Student: What is the target, and where is its site?

Tutor: It is a phage protein, possibly just one domain. The site spans helices and nearby loops, mixing greasy side chains with polar and charged ones.

Student: Here is the target: MSNLKTYVEVHFGGKQRLLKYDVNSACDLEDHFGKGVPAILNEEQIGFRLCRGFYWAGLKWKEHGLTIQRVGLMLNKEIQEEGKTIMDMMEPVMDALKKSRLLNAPKDEFDEQDAVGNEEEPDEDSEVTPN

And the starting antibody Fv, numbered sequentially along each chain: VH: QVQLVQSGAEVRKPGASVKVSCKASGDTSSDGISSWVRQAPGQGLEWMGGILPLFGVTNYAQAFQGRVTITANESTSTAYMELSSLRSEDTAIYYCARTSDWFEGAEYWGAGTLVTVSS VL: DIQMTQSPSTLSASIGDRVTITCRASEGISKYLAWYQQKPGKAPKLLIYKASNLQSGAPSRFSGSGSGTDFTLTISSLQPDDFATYYCQQFSLFFGTFGGGTKLEIK

Folding the sequences together gives this model.
Amino acid sequence: MSNLKTYVEVHFGGKQRLLKYDVNSACDLEDHFGKGVPAILNEEQIGFRLCRGFYWAGLKWKEHGLTIQRVGLMLNKEIQEEGKTIMDMMEPVMDALKKSRLLNAPKDEFDEQDAVGNEEEPDEDSEVTPN
Amino acid sequence: QVQLVQSGAEVRKPGASVKVSCKASGDTSSDGISSWVRQAPGQGLEWMGGILPLFGVTNYAQAFQGRVTITANESTSTAYMELSSLRSEDTAIYYCARTSDWFEGAEYWGAGTLVTVSS
Amino acid sequence: DIQMTQSPSTLSASIGDRVTITCRASEGISKYLAWYQQKPGKAPKLLIYKASNLQSGAPSRFSGSGSGTDFTLTISSLQPDDFATYYCQQFSLFFGTFGGGTKLEIK
Repeated sequence: MSNLKTYVEVHFGGKQRLLKYDVNSACDLEDHFGKGVPAILNEEQIGFRLCRGFYWAGLKWKEHGLTIQRVGLMLNKEIQEEGKTIMDMMEPVMDALKKSRLLNAPKDEFDEQDAVGNEEEPDEDSEVTPN
Repeated sequence: QVQLVQSGAEVRKPGASVKVSCKASGDTSSDGISSWVRQAPGQGLEWMGGILPLFGVTNYAQAFQGRVTITANESTSTAYMELSSLRSEDTAIYYCARTSDWFEGAEYWGAGTLVTVSS
Repeated sequence: DIQMTQSPSTLSASIGDRVTITCRASEGISKYLAWYQQKPGKAPKLLIYKASNLQSGAPSRFSGSGSGTDFTLTISSLQPDDFATYYCQQFSLFFGTFGGGTKLEIK
């Protein structure tokens, strides 16, 4: 349970590699696409540019000196030589993003707050100023 | 296990909007896709769109682009579907559905919400 | 949107028959296809995910096959509980389109 790995093992560019997203990966993606990671996923077409960018950002933590162009050659190998689709390539990316917990929604609001049930009365009913 | 509870049946006039809710309970998580599927009387299933609440990412079927808005509130585990500019052809049962993983089918379904559009 | 063409639209069969239903995608979708069963007045129920994986709790007489554009759902020996409507769905990151359905009726 507590021994969850934060990376995904992928066959990419002819060998096994480790795909991981952290704050540096998120920053790399923001720099590359010009918007935050949720906006990238919502607004960009799922295609070659998006897939290459995510693999580049996700492999850099282990693959020192990796360029976007080298990732493009690796992706080309997977698609043209191994017969994979962009969707096949995106599945490990999405799994690694999930494992990163960088984009997780906050826990429920009462996660630390007492269930003491008088919060309905105090806040809004007063002559006092709202905060 | 996840249970999906939908809001009750609605009656609307043409041109109005409707908003249907879908509350998840049980072993809920923010890593599945929440989506909306409708079924007109005697017809097949029609996918309307979905949201990945973890990322706030939405995708809509072309037929509903511009008329449908799908949102989620993770603190209440509730998804919403709002359909505007209603027509009689929008009379249908509206289902919410949820996957347990992003690339798998929808394992969990609500019981459906009947929306009737009549003058 | 990817179009899913499902055939036949109606199928009549007897208990004990082997039944095959097909689904074709307008473009390659790899293995990202699900099969559902729906009985009148009920929500759909997932049978098969990723083209060939049997959903937990689904009867073992159901099987799925295919990849790319052509997919098949097979019921090896039809039971009374299997008379229903069946839908395929292409399933990508954010859900996707359904086939038109196959109504399986008793002969």

Tutor: All the structures and binding outcomes we discuss are computed, not measured.

Student: I claim that heavy-chain F103L + light-chain Y32L binds about as well as the start. True or false?

Tutor: False; predicted binding is far worse. Heavy-chain Phe103 covers target Met87, Glu91 and Met94, while light-chain Tyr32 hydrogen-bonds to target Asp88 and Glu91. With both rings gone, no reliable pose emerges, and neither swap can be blamed alone.

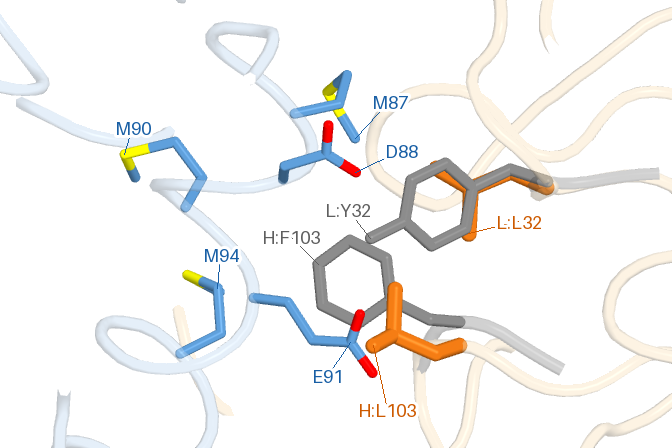
Heavy-chain F103L + light-chain Y32L near target Met87, Asp88, Glu91 and Met94, with old side chains gray, new ones orange and target residues blue. Only one of the repeated predictions is pictured each time, with dashes for its possible hydrogen bonds; some don't hold up in repeat predictions, and the text doesn't count them.

Student: Should heavy-chain L52P + light-chain Y32F + L93V go into affinity maturation?

Tutor: No; it is predicted to undermine binding badly, and its placement is uncertain. Heavy-chain Leu52 only grazes target Met94, but light-chain Leu93 rests on target Ile46 and Met94. Shortening that leucine, removing the tyrosine hydroxyl or stiffening CDR-H2 with proline could each hurt.

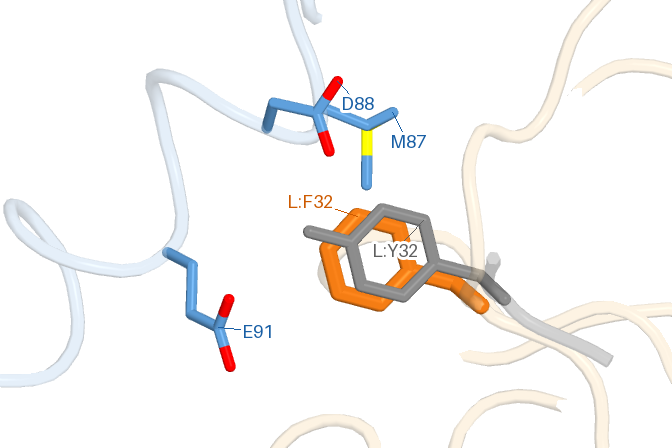
Light-chain Y32F beside target Met87, Asp88 and Glu91.

Student: Quick question: does heavy-chain F103L + light-chain S92D + L93K improve binding?

Tutor: No, it is predicted to bind worse. Heavy-chain Leu103 keeps only target Glu91. Light-chain Asp92 gains contact with target Met87, but Lys93 beside it merely brushes target Ile46 and Met87. Both leaving target Met94 and putting charges near greasy surface may be costly.

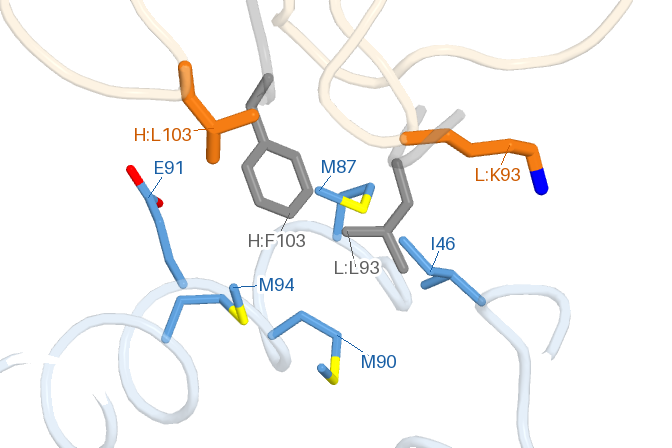
Heavy-chain F103L + light-chain L93K with target Ile46, Met87, Glu91 and Met94.

Student: Is binding preserved, improved or reduced after heavy-chain A106G + light-chain S52T + F94K?

Tutor: Improved, by prediction, so this becomes the running best. In CDR-L3, Phe94 hardly reaches target Leu41, whereas Lys94 hydrogen-bonds to the backbone of target Leu41 and Glu44 and lies against Ile46. A long amine-tipped chain suits exposed carbonyls. The other swaps make no lasting contact, though they may contribute.

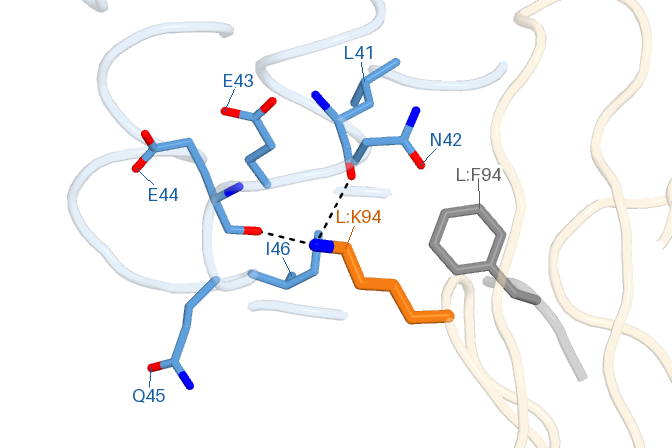
Light-chain F94K beside target residues Leu41 through Ile46.

Student: Does light-chain Y32V weaken or strengthen binding?

Tutor: It sharply weakens predicted binding. In CDR-L1, tyrosine touches target Met87, Asp88 and Glu91 and hydrogen-bonds to Asp88; valine retains only Met87. The antibody shifts, gaining some CDR-H3 contacts but losing CDR-H2 contacts with target Leu41 and Asn42. Reach and a hydrogen-bond donor both seem important here.

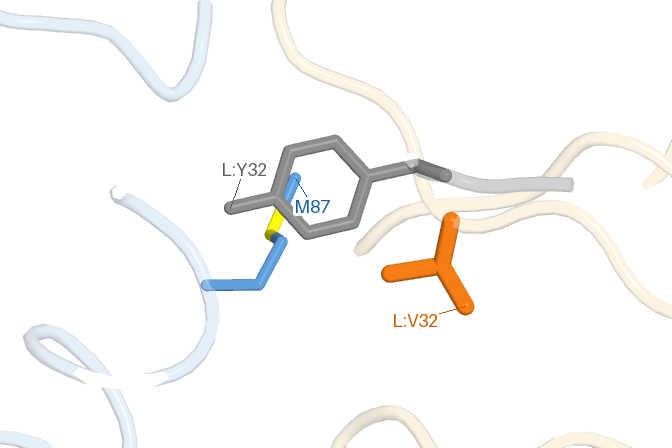
Light-chain Y32V next to target Met87.

Student: Assume light-chain Y32W is introduced. Is binding predicted to drop?

Tutor: Yes, though less than with valine. Tryptophan keeps the hydrogen bond to target Asp88 and still covers Met87 and Glu91, but no longer nestles against Asp88. The bulkier ring probably fits less well.

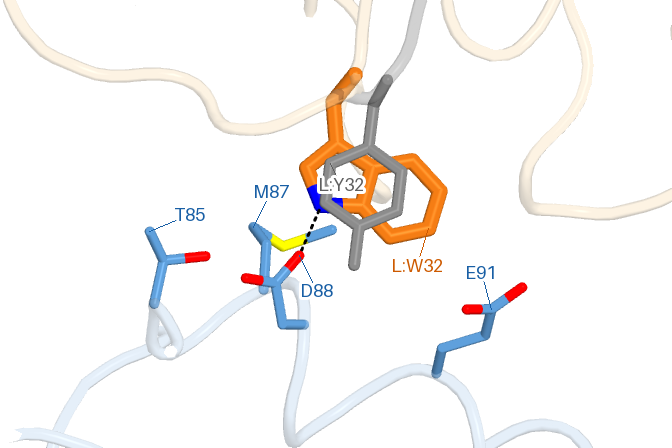
Light-chain Y32W with target Thr85, Met87, Asp88 and Glu91.

Student: Light-chain L93A binds about as well as the running best. True or false?

Tutor: False; the prediction is far worse, with no dependable pose. In the running best, this leucine sits against target Met87 and Met94. Alanine presumably cannot fill that hydrophobic space.

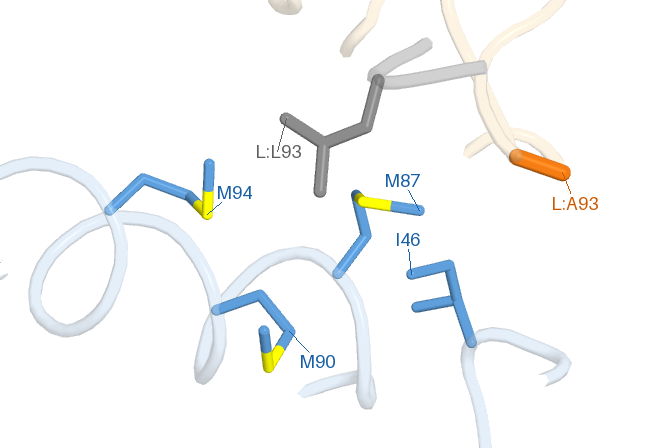
Light-chain L93A with target Ile46, Met87, Met90 and Met94.

Student: Should heavy-chain P53L + T58I + W102I go into maturation?

Tutor: Yes; it is predicted to boost binding and becomes the running best. In CDR-H3, Ile102 keeps tryptophan's contact with target Met94 but drops Lys98. Heavy-chain position 58 goes from a backbone hydrogen bond with target Asn42 to a glancing touch, and 53 stays off the interface. These contacts don't explain the gain.

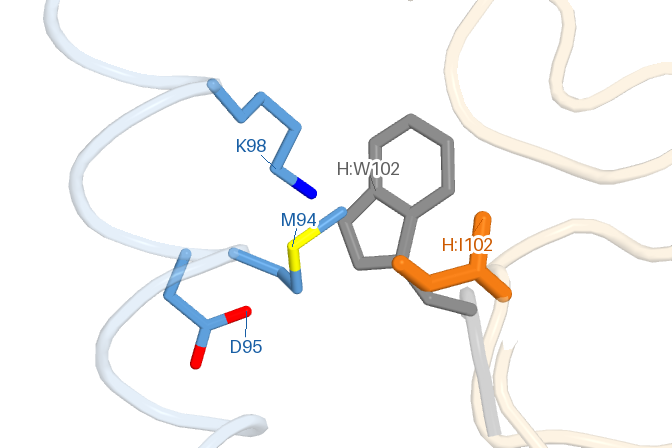
Heavy-chain W102I near target Met94, Asp95 and Lys98.

Student: Does heavy-chain L52Y + G56E make it bind better?

Tutor: No, predicted binding goes down. Heavy-chain Tyr52 presses on target Met94, which leucine only skims, and Glu56 adds a backbone hydrogen bond to target Asn42. Added contacts don't account for a loss; perhaps extra bulk or losing glycine strains CDR-H2.

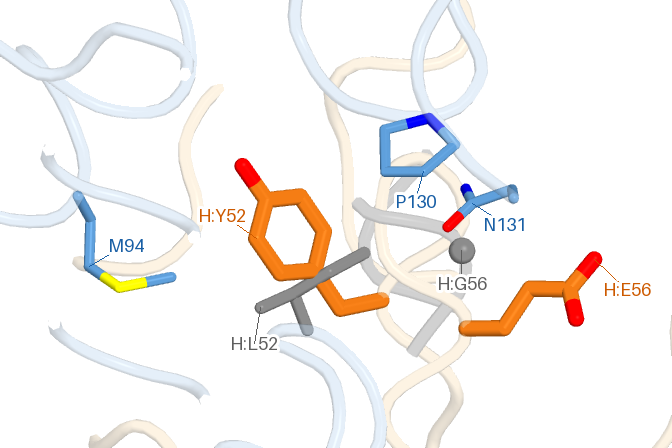
Heavy-chain G56E + L52Y with target Met94, Pro130 and Asn131.

Student: Is binding preserved, improved or reduced with heavy-chain F103Y + light-chain S30K + Y32A?

Tutor: Greatly reduced in the prediction, which settles on no clear pose. Light-chain Ser30 and Tyr32 both hydrogen-bond to target Asp88, and both are replaced, while heavy-chain 103 brings a hydroxyl toward the target methionines. Losing the tyrosine ring is a likely contributor, given the valine result.

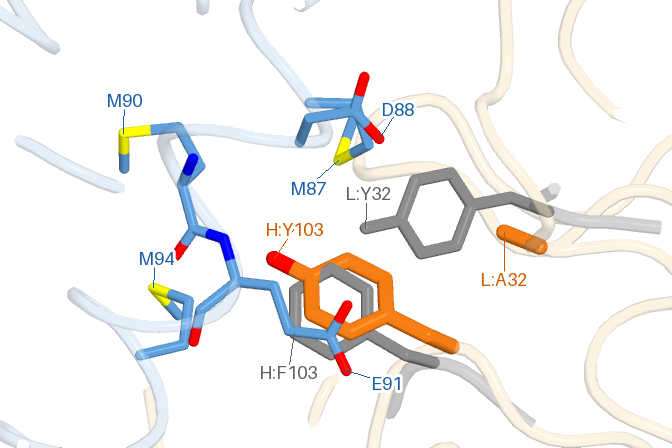
Heavy-chain F103Y + light-chain Y32A near target Met87, Asp88, Glu91 and Met94.

Student: Does heavy-chain F55Y + light-chain K94L weaken or strengthen binding?

Tutor: It weakens modelled binding greatly. Heavy-chain Tyr55 keeps target Leu41, Met94 and Leu103 but loses Leu97. Light-chain Leu94 cannot replace lysine's hydrogen bonds to the target backbone at Asn42 and Glu44, and loses Ile46 too. That looks the larger loss, but this design cannot separate them.

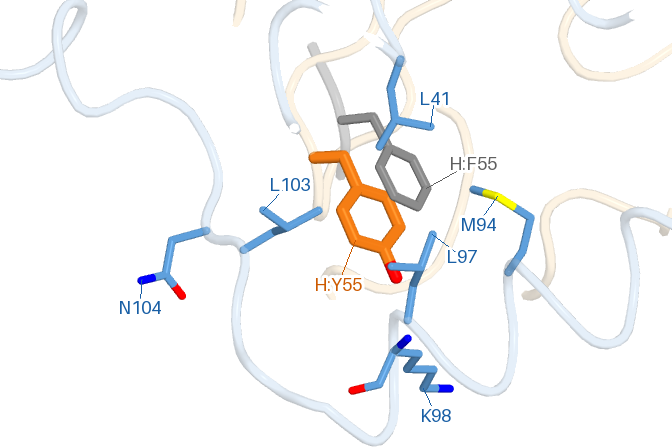
Heavy-chain F55Y among target Leu41, Met94, Leu97 and Leu103.

Student: Assume heavy-chain S30N + light-chain F95S is introduced. Is binding predicted to drop?

Tutor: No, it is predicted to rise, giving a new running best. Neither position holds the target before or after, and heavy-chain Asp31 loses its salt bridge to target Lys98 as the pose moves. The contacts leave this gain unexplained.

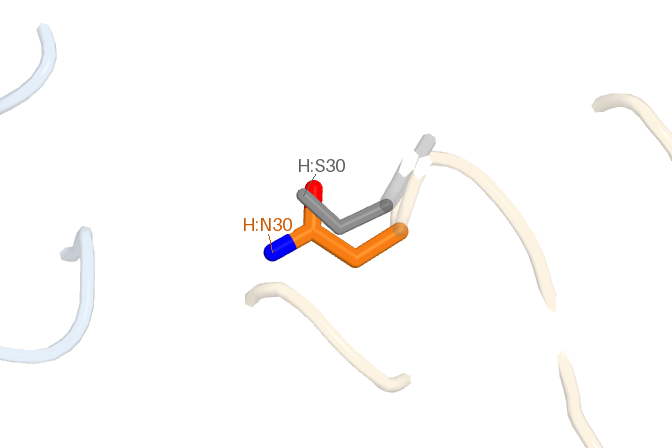
Heavy-chain S30N, with no target residue close enough to draw.

Student: Heavy-chain D31Y + L52E + I58Y matches the running best. True or false?

Tutor: False; it is predicted to bind far worse. Tyr58 adds packing on target Asn42, but Tyr31 leaves target Lys98 and Glu52 leaves target Met94. Heavy-chain Phe55 also comes away from target Leu41 and Met94. A charge beside that greasy patch may dislodge CDR-H2.

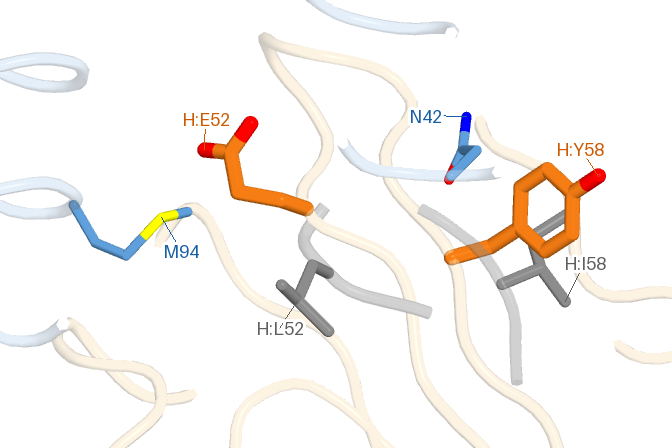
Heavy-chain I58Y + L52E with target Asn42 and Met94.

Student: Should heavy-chain F55Y alone go into maturation?

Tutor: Yes; predicted binding improves, and it becomes the running best. The ring gives up target Leu97 but keeps Leu41, Met94 and Leu103, and now hydrogen-bonds to the Met94 backbone, plausibly through its hydroxyl. Heavy-chain Gly56 gains a backbone bond to target Asn42. This points to light-chain K94L as the earlier pair's problem, although the background has changed.

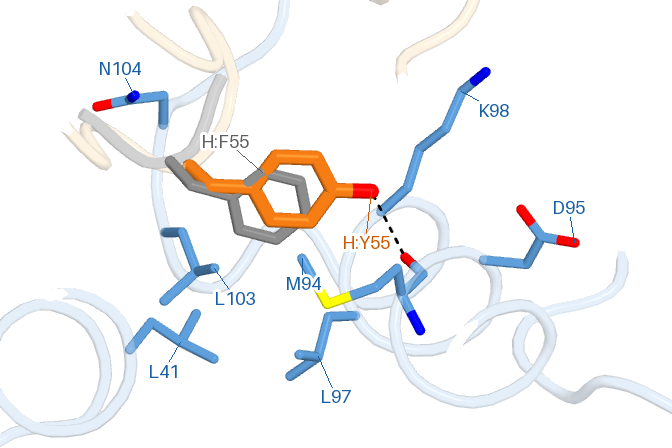
Heavy-chain F55Y with target Leu41, Met94, Leu97 and Leu103.

Student: Does heavy-chain E107A make it bind better?

Tutor: No, predicted binding stays about the same. Neither side chain at this CDR-H3 position steadily touches the target, and the running best stands.

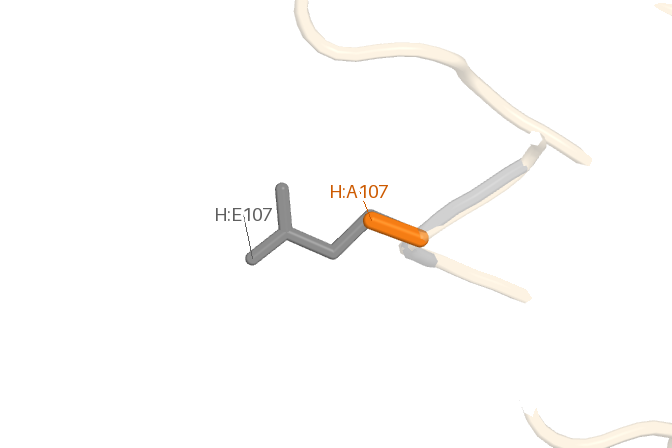
Heavy-chain E107A, with no target residue near enough to show.

Student: Is binding preserved, improved or reduced following heavy-chain S34V + L54F + light-chain G96S?

Tutor: Roughly preserved, by prediction, so these swaps are left out. Heavy-chain Phe54 keeps leucine's contact with target Lys98 but loses Asn104; the other two positions stay clear. Elsewhere, gains at target Leu97 and Lys98 may offset losses at Leu103 and Asn42.

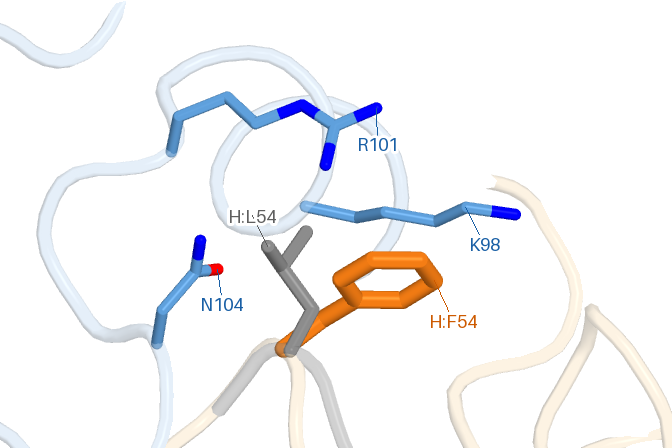
Heavy-chain L54F near target Lys98, Arg101 and Asn104.

Student: Which design is best overall?

Tutor: The one carrying heavy-chain S30N + P53L + F55Y + T58I + W102I + A106G and light-chain S52T + F94K + F95S. It is predicted to bind far better than the start, with a confidently modelled interface.

Its sequence is: VH: QVQLVQSGAEVRKPGASVKVSCKASGDTSNDGISSWVRQAPGQGLEWMGGILLLYGVINYAQAFQGRVTITANESTSTAYMELSSLRSEDTAIYYCARTSDIFEGGEYWGAGTLVTVSS VL: DIQMTQSPSTLSASIGDRVTITCRASEGISKYLAWYQQKPGKAPKLLIYKATNLQSGAPSRFSGSGSGTDFTLTISSLQPDDFATYYCQQFSLKSGTFGGGTKLEIK

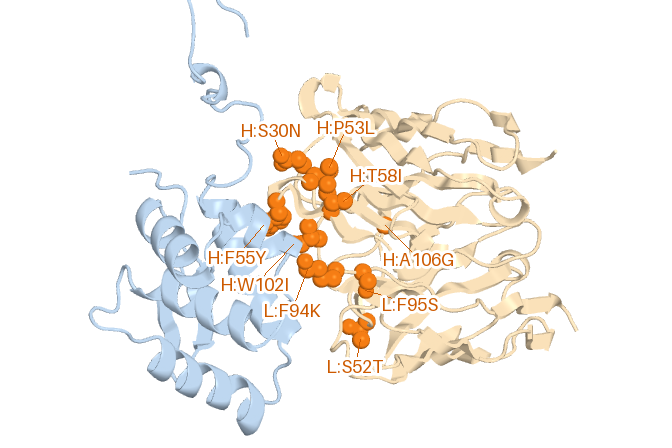
The final complex, target pale blue and binder pale orange, with side chains that differ from the start as orange spheres.

Student: What does this target want from a binder?

Tutor: The predictions favor hydrophobic cover for target Met87 and Met94, supplied by light-chain Leu93 and heavy-chain Phe103, with heavy-chain Ile102 sufficient alongside. At heavy-chain 55 they favor tyrosine, which covers target Leu41 and Leu103 while bonding to the Met94 backbone.

Around that core, they favor polar partners. Light-chain Tyr32 meets target Asp88 and Glu91, supported by light-chain Ser30 and Lys50. Light-chain Lys94 and the CDR-H2 backbone hold the stretch around target Asn42.

They disfavor shrinking light-chain Leu93 or replacing light-chain Tyr32, even with a larger ring. Less certainly, since those swaps come in groups, they argue against leucine at light-chain 94 or heavy-chain 103, and against charges beside the target's methionines.